Antibody variants against nucleoid-associated protein ab3b_00505

The surface covered by this antibody Fv, on nucleoid-associated protein ab3b_00505 from Weissella, consisted of helices and adjoining loops, with acidic side chains lying beside hydrophobic ones. All structures and binding changes described here were predicted by computer, and none was observed in an experiment.

Target sequence, possibly one domain of the protein: MFGGQNMQSMMKQVKKMQEQMQNEQEAIAATDYTGHAPSDVVLATFNGNRELKDLQINPEIVDADDVDGMSDMILVAVNDALQQIEADQQKRLGQYAPKGMF

Starting antibody: VH: QVELVQSGAEVKKPGESLKISCKGSGYSLRVHFIGWVRQAPGKGLEWMGEIFPYDSKAEYSPSFQGQVTISADKSISTAYLQWSSLKASDTAMYYCARIRLAPGMLLYWGQGTLVTVSS VL: DIALTQPASVSGSPGQSITISCTGTSSDVGGFEGISWYQQHPGKAPKLMIYEFSKRPSGVSNRFSGSKSGNTASLTISGLQAEDEADYYCSSYPRLRRNLVFGGGTKLTVL

Predicted complex (target, then binder):
Amino acid sequence: MFGGQNMQSMMKQVKKMQEQMQNEQEAIAATDYTGHAPSDVVLATFNGNRELKDLQINPEIVDADDVDGMSDMILVAVNDALQQIEADQQKRLGQYAPKGMF
Amino acid sequence: QVELVQSGAEVKKPGESLKISCKGSGYSLRVHFIGWVRQAPGKGLEWMGEIFPYDSKAEYSPSFQGQVTISADKSISTAYLQWSSLKASDTAMYYCARIRLAPGMLLYWGQGTLVTVSS
Amino acid sequence: DIALTQPASVSGSPGQSITISCTGTSSDVGGFEGISWYQQHPGKAPKLMIYEFSKRPSGVSNRFSGSKSGNTASLTISGLQAEDEADYYCSSYPRLRRNLVFGGGTKLTVL
Repeated sequence: MFGGQNMQSMMKQVKKMQEQMQNEQEAIAATDYTGHAPSDVVLATFNGNRELKDLQINPEIVDADDVDGMSDMILVAVNDALQQIEADQQKRLGQYAPKGMF
Repeated sequence: QVELVQSGAEVKKPGESLKISCKGSGYSLRVHFIGWVRQAPGKGLEWMGEIFPYDSKAEYSPSFQGQVTISADKSISTAYLQWSSLKASDTAMYYCARIRLAPGMLLYWGQGTLVTVSS
Repeated sequence: DIALTQPASVSGSPGQSITISCTGTSSDVGGFEGISWYQQHPGKAPKLMIYEFSKRPSGVSNRFSGSKSGNTASLTISGLQAEDEADYYCSSYPRLRRNLVFGGGTKLTVL
């Protein structure tokens, strides 16, 4: 026969853990993360669902004859924001599952 | 199109100071990292470090930290490599290069500056 | 410590294929930044030939190809020509660490 109280207690702990993880995931999704290029020549803002919300480009770096500089700065800012999201996910969700399980 | 023009060859004695230059075309240099590469006679390429001219912040290879000064003047699109006291072992060709960060490569190179330091 | 090891020299005959190796640690070669290859003729500045292990910049002949296996990147030159005689360097540039490293270089002799 099953240990009925042991099974019920385990299922209650699993449900509580799932609710806590869902709450943290919702908090992350509502958080804004801004990535920075050197000297803030580009700022990229994401939410915790990795949706790009805003991209600010300093007009001083805009040059139709040289798009590579602007492209590199955008890439730096975007990746900086994505690294902040990854770090925050590990901080808030690490106790529930290994990194990247989701 | 980006073009990097370096200052001319130098013949110096040990203990003298030196500042060599790397001048870029137009505004594009302001938001590009400029790297410096050393090549001693008959030897391989060595990374010295880089600078972002927009903010004048330099990063140095561990082997060159404290050995040279990398600087820039964005108003004239120019990066510099500087020694306070030259040694005979500083005899080398010095290249500047424009760095692409995606994917971290040296696409445009200056023509090189030969520095000869002889006792 | 980042270190990239290349053979000191390789040789081949016109029309043949040759391969130059570049061996590092898994963080140097297996990373997402990849390995680049530079060609240098005597007295000239280096020229970028390959980036991200296998990609060619515009204007570089398709006789030049790159590959990766484990901790070794390889540059292959097919249809070898006299003009290919030069020094070849691999490099790694971790964009977030901003510390480029060159291999020791390989002298290619044709014939």

Numbering is sequential along each chain, without an antibody numbering scheme. Each trial was built on, and compared with, the best design so far.

Trial 1 made heavy-chain Y54K/L101N and light-chain R95E. Tyr54 had touched target Ser39 and Val41 and hydrogen-bonded to Glu60, while Leu101 met target Asp72 and Arg95 met target Leu75. Upon these swaps, the complex was predicted to form about as readily, and they were dropped. Lys54 formed a salt bridge with target Glu60, Asn101 reached Val76 and Glu95 bonded to Asn79. Hydrogen bonds lost at target Ser39 and Asp72 may have offset these gains.

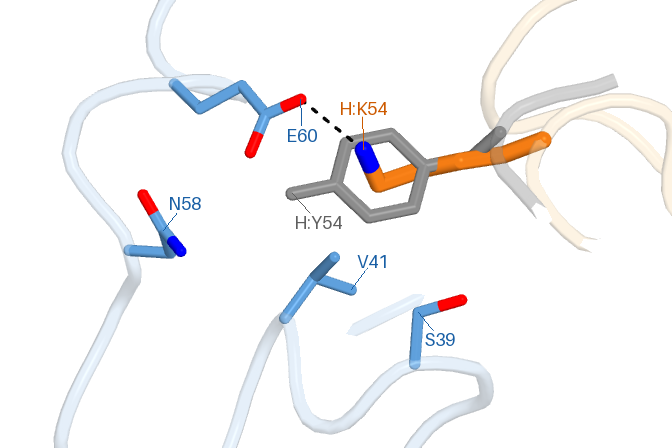
Heavy-chain Y54K near target Ser39, Val41 and Glu60, with the old side chain gray, the new one orange and target residues blue. The close-ups each come from a single predicted structure, whose polar contacts are dashed; the description keeps to bonds found in a majority of the models.

Trial 2, heavy-chain F33I/Y54F, changed the ring resting on target Met73 and the tyrosine bonded to target Glu60. With these swaps, the binder was expected to bind about as tightly, and neither was kept. Ile33 still touched Met73, and Phe54 lay against target Val41, Glu60 and Ile61, suggesting that packing could stand in for the hydrogen bond.

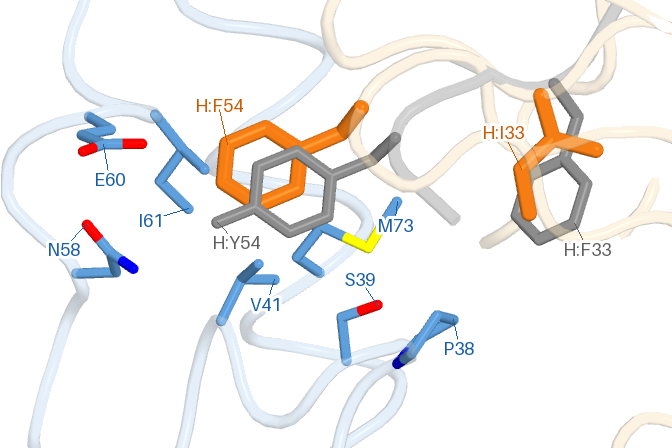
Heavy-chain F33I/Y54F near target Val41, Glu60, Ile61 and Met73.

Trial 3 combined heavy-chain D55R/L101Y with light-chain R95K. Asp55 had hydrogen-bonded to target Ser39, and the other two had contacted target Asp72 and Leu75. So modified, the binder was predicted to bind far less readily and was discarded. It could not be placed reliably on the target, leaving the cause uncertain.

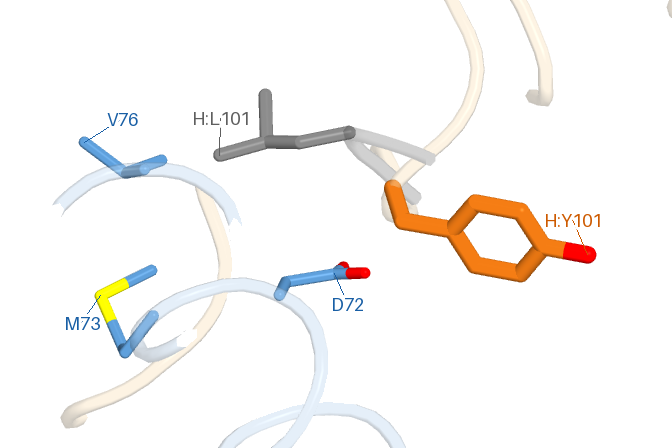
Heavy-chain L101Y, overlaid on the earlier design's pose, near target Asp72, Met73 and Val76.

Trial 4 was heavy-chain Y27R/R100S. Tyr27 had no lasting target contact, whereas Arg100 formed salt bridges with target Asp68 and Asp72. The pair tended to leave predicted binding alone and was not retained. Ser100 only grazed Asp72, and Arg27 bonded to the backbone of target Asp65. Either that bond compensated, or the salt bridges were worth little.

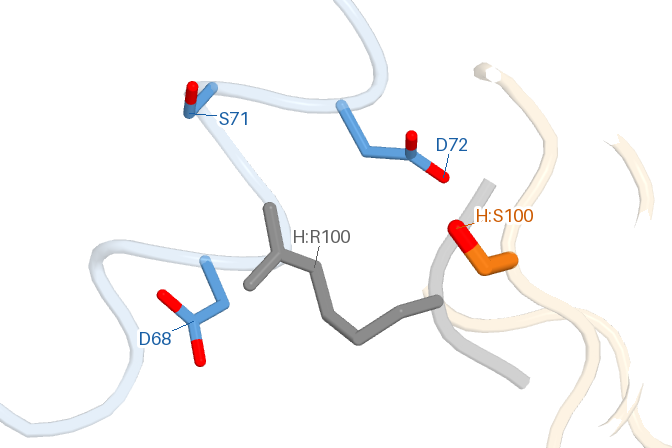
Heavy-chain R100S near target Asp68, Ser71 and Asp72.

Trial 5 made heavy-chain H32R/I99M. His32 had hydrogen-bonded to target Asp66 and leaned on Asp68, while Ile99 brushed target Asp72. Introduced into this binder, the swaps were a predicted setback and were dropped. No dependable structure emerged to explain why, although adding positive charge beside aspartates had evidently not been enough.

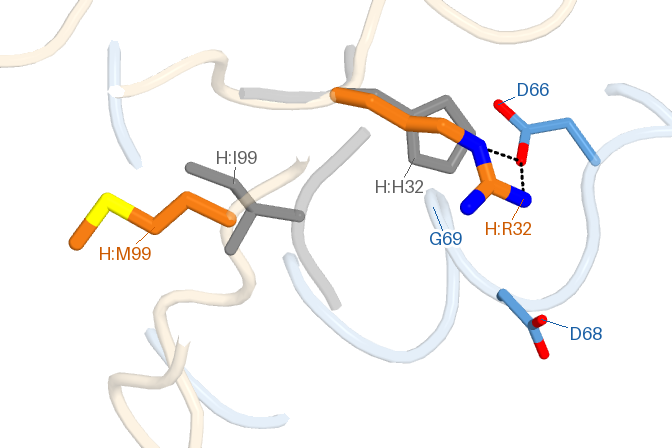
Heavy-chain H32R/I99M near target Asp66, Asp68 and Gly69.

Trial 6, heavy-chain D55L/R100V, replaced the partner of target Ser39 and the arginine bridging target Asp68 and Asp72. After these swaps, the complex was predicted to form far less readily, and they were rejected. The binding geometry was uncertain. Because Arg100 had been dispensable in trial 4, and trial 3 had also removed Asp55, suspicion fell on the loss of Asp55, though it was never changed alone.

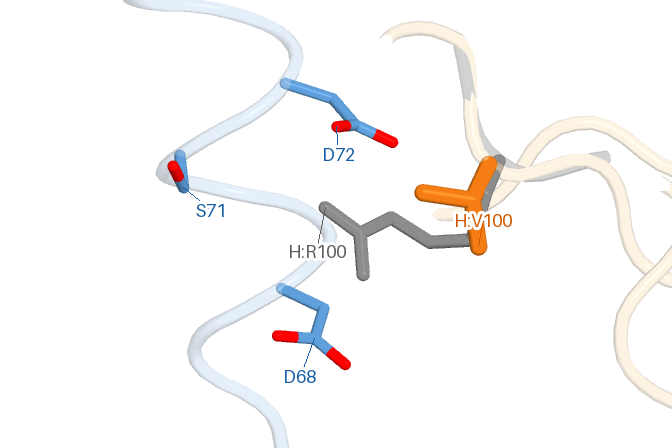
Heavy-chain R100V near target Asp68, Ser71 and Asp72.

Trial 7 was heavy-chain Y54I/R98T. Tyr54 had contacted target Ser39, Val41 and Glu60, and Arg98 had paired with target Asp66 and Asp68. With both replaced, binding was expected to be about as tight, so the starting design stayed. Ile54 touched only Val41, and Thr98 made no stable contact. New salt bridges from heavy-chain Arg30 and Lys74 to target Asp63 and Glu60, respectively, may have balanced the losses.

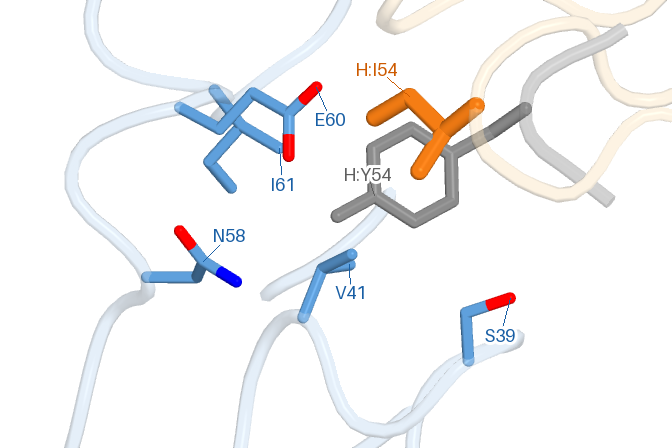
Heavy-chain Y54I near target Ser39, Val41 and Glu60.

Trial 8 made heavy-chain V31A/P53I. Val31 had sat against target Ile61 and Gly69, and Pro53 had no regular partner on the target. Carrying these swaps, the binder was predicted to bind more readily and became the best design so far. Ala31 kept the same contacts and Ile53 stayed off the target, but heavy-chain Phe52 reached target Val41, and heavy-chain Tyr54 gained a bond to target Asn58 and packing against Glu60. Either swap may have let these rings settle closer.

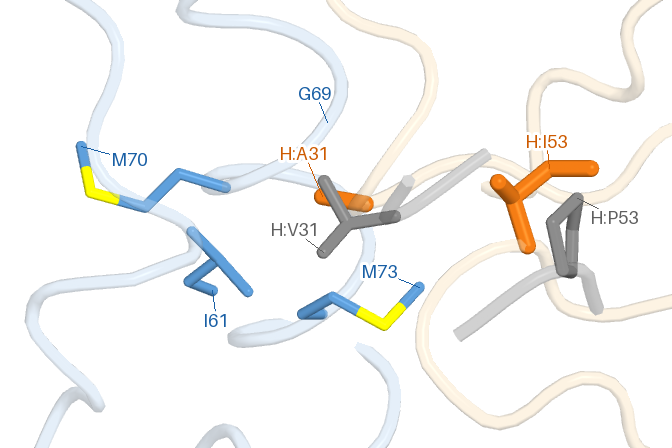
Heavy-chain V31A/P53I with target Ile61, Gly69, Met70 and Met73.

Trial 9, heavy-chain R98T/R100K, changed both arginines facing target Asp66, Asp68 and Asp72. This combination improved predicted binding and was carried forward. Thr98 had no lasting contact, and Lys100 bridged only to Asp72. Elsewhere, heavy-chain Ser28 bonded to target Asp63, heavy-chain Arg30 to the backbone of target Val62, and framework Lys74 paired with target Glu60. Giving up several salt bridges may have allowed a better fit along this neighbouring stretch.

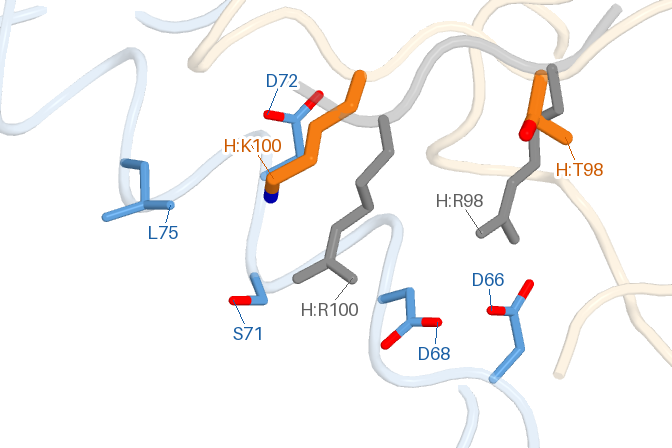
Heavy-chain R98T/R100K near target Asp66, Asp68 and Asp72.

Trial 10 was heavy-chain R30K/I99L. Arg30 had hydrogen-bonded to the target backbone at Glu60 and Val62, while Ile99 hardly reached target Asp72. In this binder, the swaps were a setback for computed binding and were dropped. Lys30 held only the Glu60 bond, and Leu99 remained marginal. Heavy-chain Lys74 lost its salt bridge, and heavy-chain Leu101 left target Met73. Arginine's branched tip can span two backbone oxygens, which lysine probably could not do here.

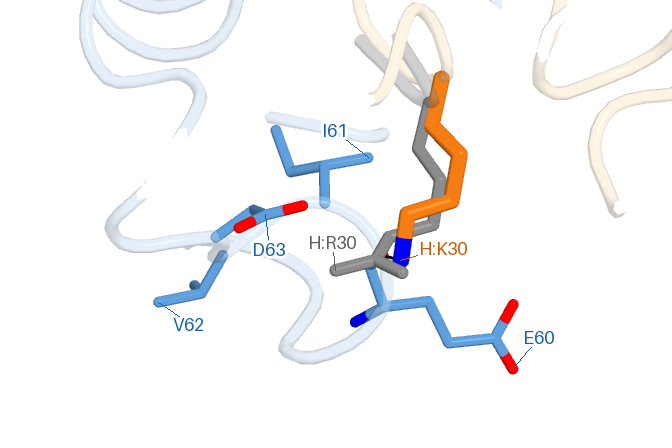
Heavy-chain R30K near target Glu60, Val62 and Asp63.

Trial 11 made heavy-chain Y54F/A58T/L107N. Tyr54 had lain against target Ser39, Val41, Glu60 and Ile61, bonding to Asn58 and Glu60; the other two had no consistent contact. Upon these swaps, the complex was predicted to form more readily, and all three were kept. Phe54 packed against all five of those target residues, and heavy-chain Leu101 gained target Pro38. The hydroxyl thus seemed unnecessary. However, trial 2 had included Y54F without benefit, so Thr58 or Asn107, still off the target, may have helped indirectly.

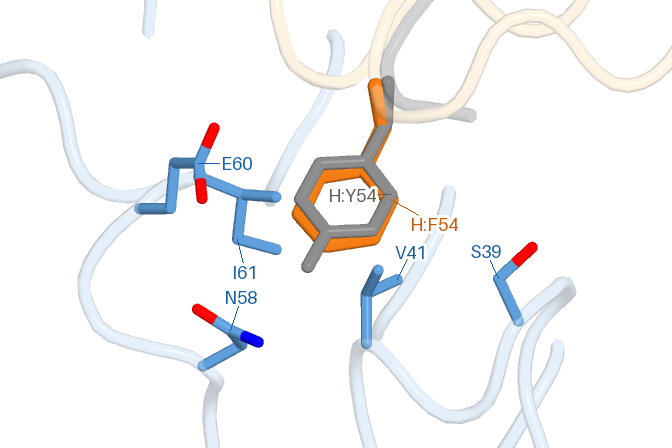
Heavy-chain Y54F near target Ser39, Val41, Asn58, Glu60 and Ile61.

Trial 12 was heavy-chain S28R/H32K/Y108R. Ser28 had bonded to target Asp63, His32 to target Asp66 and the Gly69 backbone, and Tyr108 had skimmed target Asp68. With these swaps, the binder was expected to bind less tightly, and they were discarded. Arg28 and Lys32 formed salt bridges with Asp63 and Asp66, while Arg108 found no stable partner. Lys32 lacked the histidine's contacts with Asp68 and Gly69, hinting, in line with trial 5, that fit mattered more than charge there.

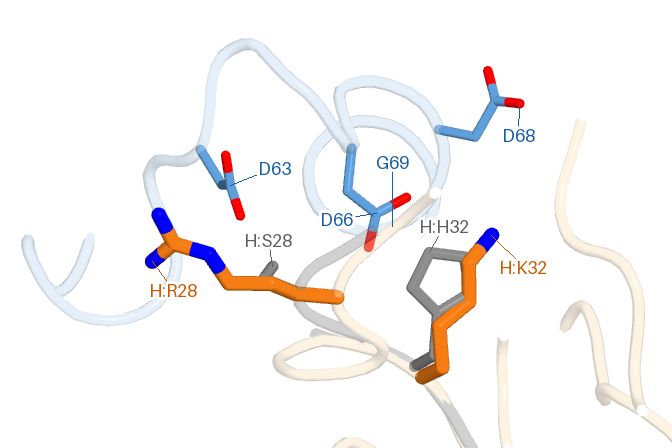
Heavy-chain S28R/H32K near target Asp63, Asp66, Asp68 and Gly69.

Trial 13, heavy-chain Y27K/L29S, changed two partners of target Asp66: Tyr27 now rested on it, and Leu29 bonded to it through the backbone. Thus altered, the binder was predicted to bind less readily and was set aside. Lys27 moved to target Asp65, Ser29 scarcely met Asp66, and heavy-chain Arg30 and His32 lost polar contacts. The two larger residues may have supported the shape of CDR-H1, the first heavy-chain binding loop.

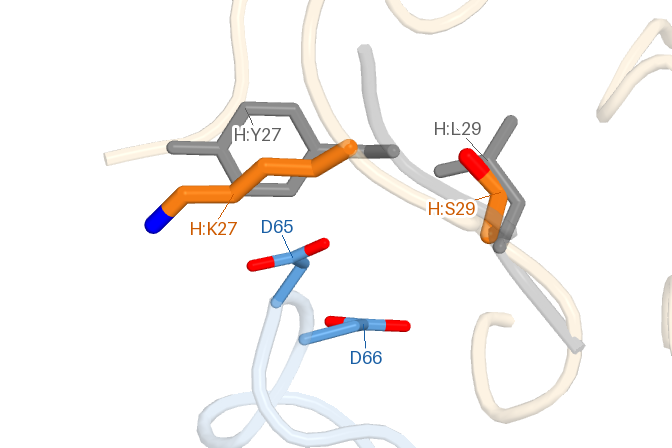
Heavy-chain Y27K/L29S near target Asp65 and Asp66.

Trial 14 paired heavy-chain F54I with light-chain R95E. Phe54 had covered the patch around target Val41, while Arg95 only brushed target Gln83. The pair left predicted binding much the same and was not adopted. Ile54 retained target Val41 and Glu60, perhaps enough packing, and Glu95 stayed peripheral. Several CDR-H1 bonds lost in trial 13 also vanished here, so their loss alone did not explain that earlier result.

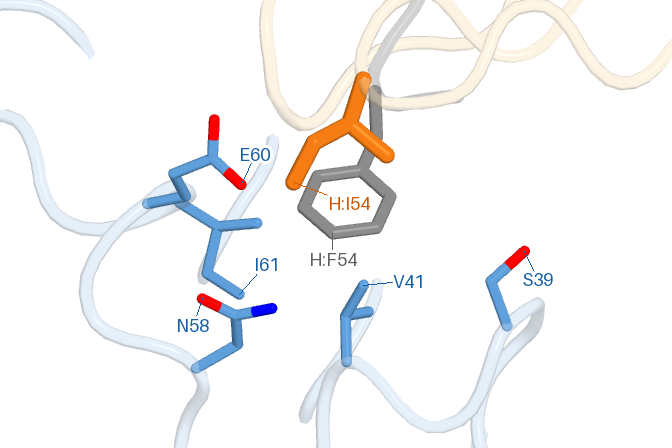
Heavy-chain F54I near target Val41, Glu60 and Ile61.

Trial 15 combined heavy-chain F54G with light-chain I35V. Phe54 had packed around target Val41, and Ile35 had no persistent contact. Introduced together, the swaps were a large predicted setback and were dropped. No trustworthy placement was obtained, but glycine would leave the patch uncovered and could loosen the loop, making it the likelier cause.

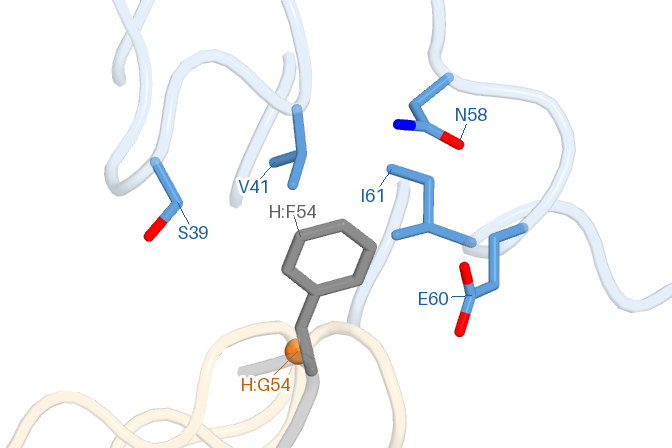
Heavy-chain F54G, overlaid on the earlier design's pose, near target Val41, Glu60 and Ile61.

The best design overall came from trial 11 and carried heavy-chain V31A/P53I/Y54F/A58T/R98T/R100K/L107N, with the light chain unchanged. Its predicted binding was far better than that of the start, with moderate confidence in the modelled interface.

Final antibody: VH: QVELVQSGAEVKKPGESLKISCKGSGYSLRAHFIGWVRQAPGKGLEWMGEIFIFDSKTEYSPSFQGQVTISADKSISTAYLQWSSLKASDTAMYYCATIKLAPGMLNYWGQGTLVTVSS VL: DIALTQPASVSGSPGQSITISCTGTSSDVGGFEGISWYQQHPGKAPKLMIYEFSKRPSGVSNRFSGSKSGNTASLTISGLQAEDEADYYCSSYPRLRRNLVFGGGTKLTVL

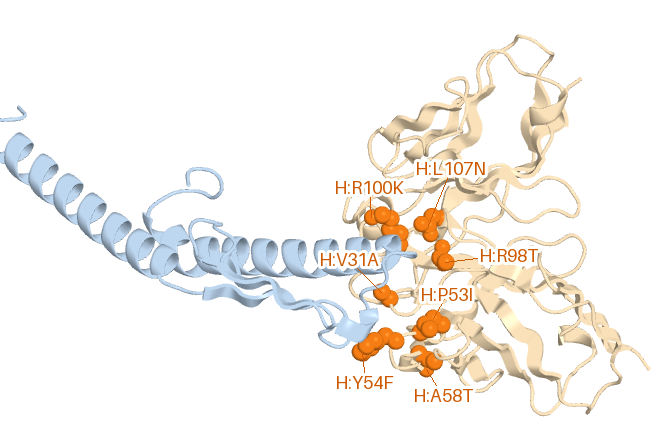
The whole final complex, with the target pale blue, the binder pale orange and side chains that differ from the start as orange spheres.

The predictions favored an interface carried by the heavy chain. Along the acidic stretch from target Glu60 to Gly69, they favored a well-fitted, hydrogen-bonding CDR-H1: Ser28, Arg30 and His32, with bulky Tyr27 and Leu29 and a small Ala31, joined by framework Lys74. Around target Pro38, Val41 and Met73, they favored hydrophobic packing from heavy-chain Phe33, Phe52 and Phe54, though positions 33 and 54 tolerated other sizeable side chains. Heavy-chain Asp55 supplied a hydrogen bond to target Ser39. At target Asp72, heavy-chain Lys100 and the backbones of Leu101 and Ala102 sufficed, with those two nonpolar residues also covering target Met73, Leu75 and Val76.

The predictions disfavored variants with glycine at heavy-chain position 54, a replacement for Asp55, lysine at 30, a long basic residue at 32, or polar replacements at 27 and 29 together. Since swaps always came in groups, these assignments remained inferences. Acidic as this surface was, extra positive charge did not reliably improve predicted binding, and close packing with well-placed hydrogen bonds appeared to matter more.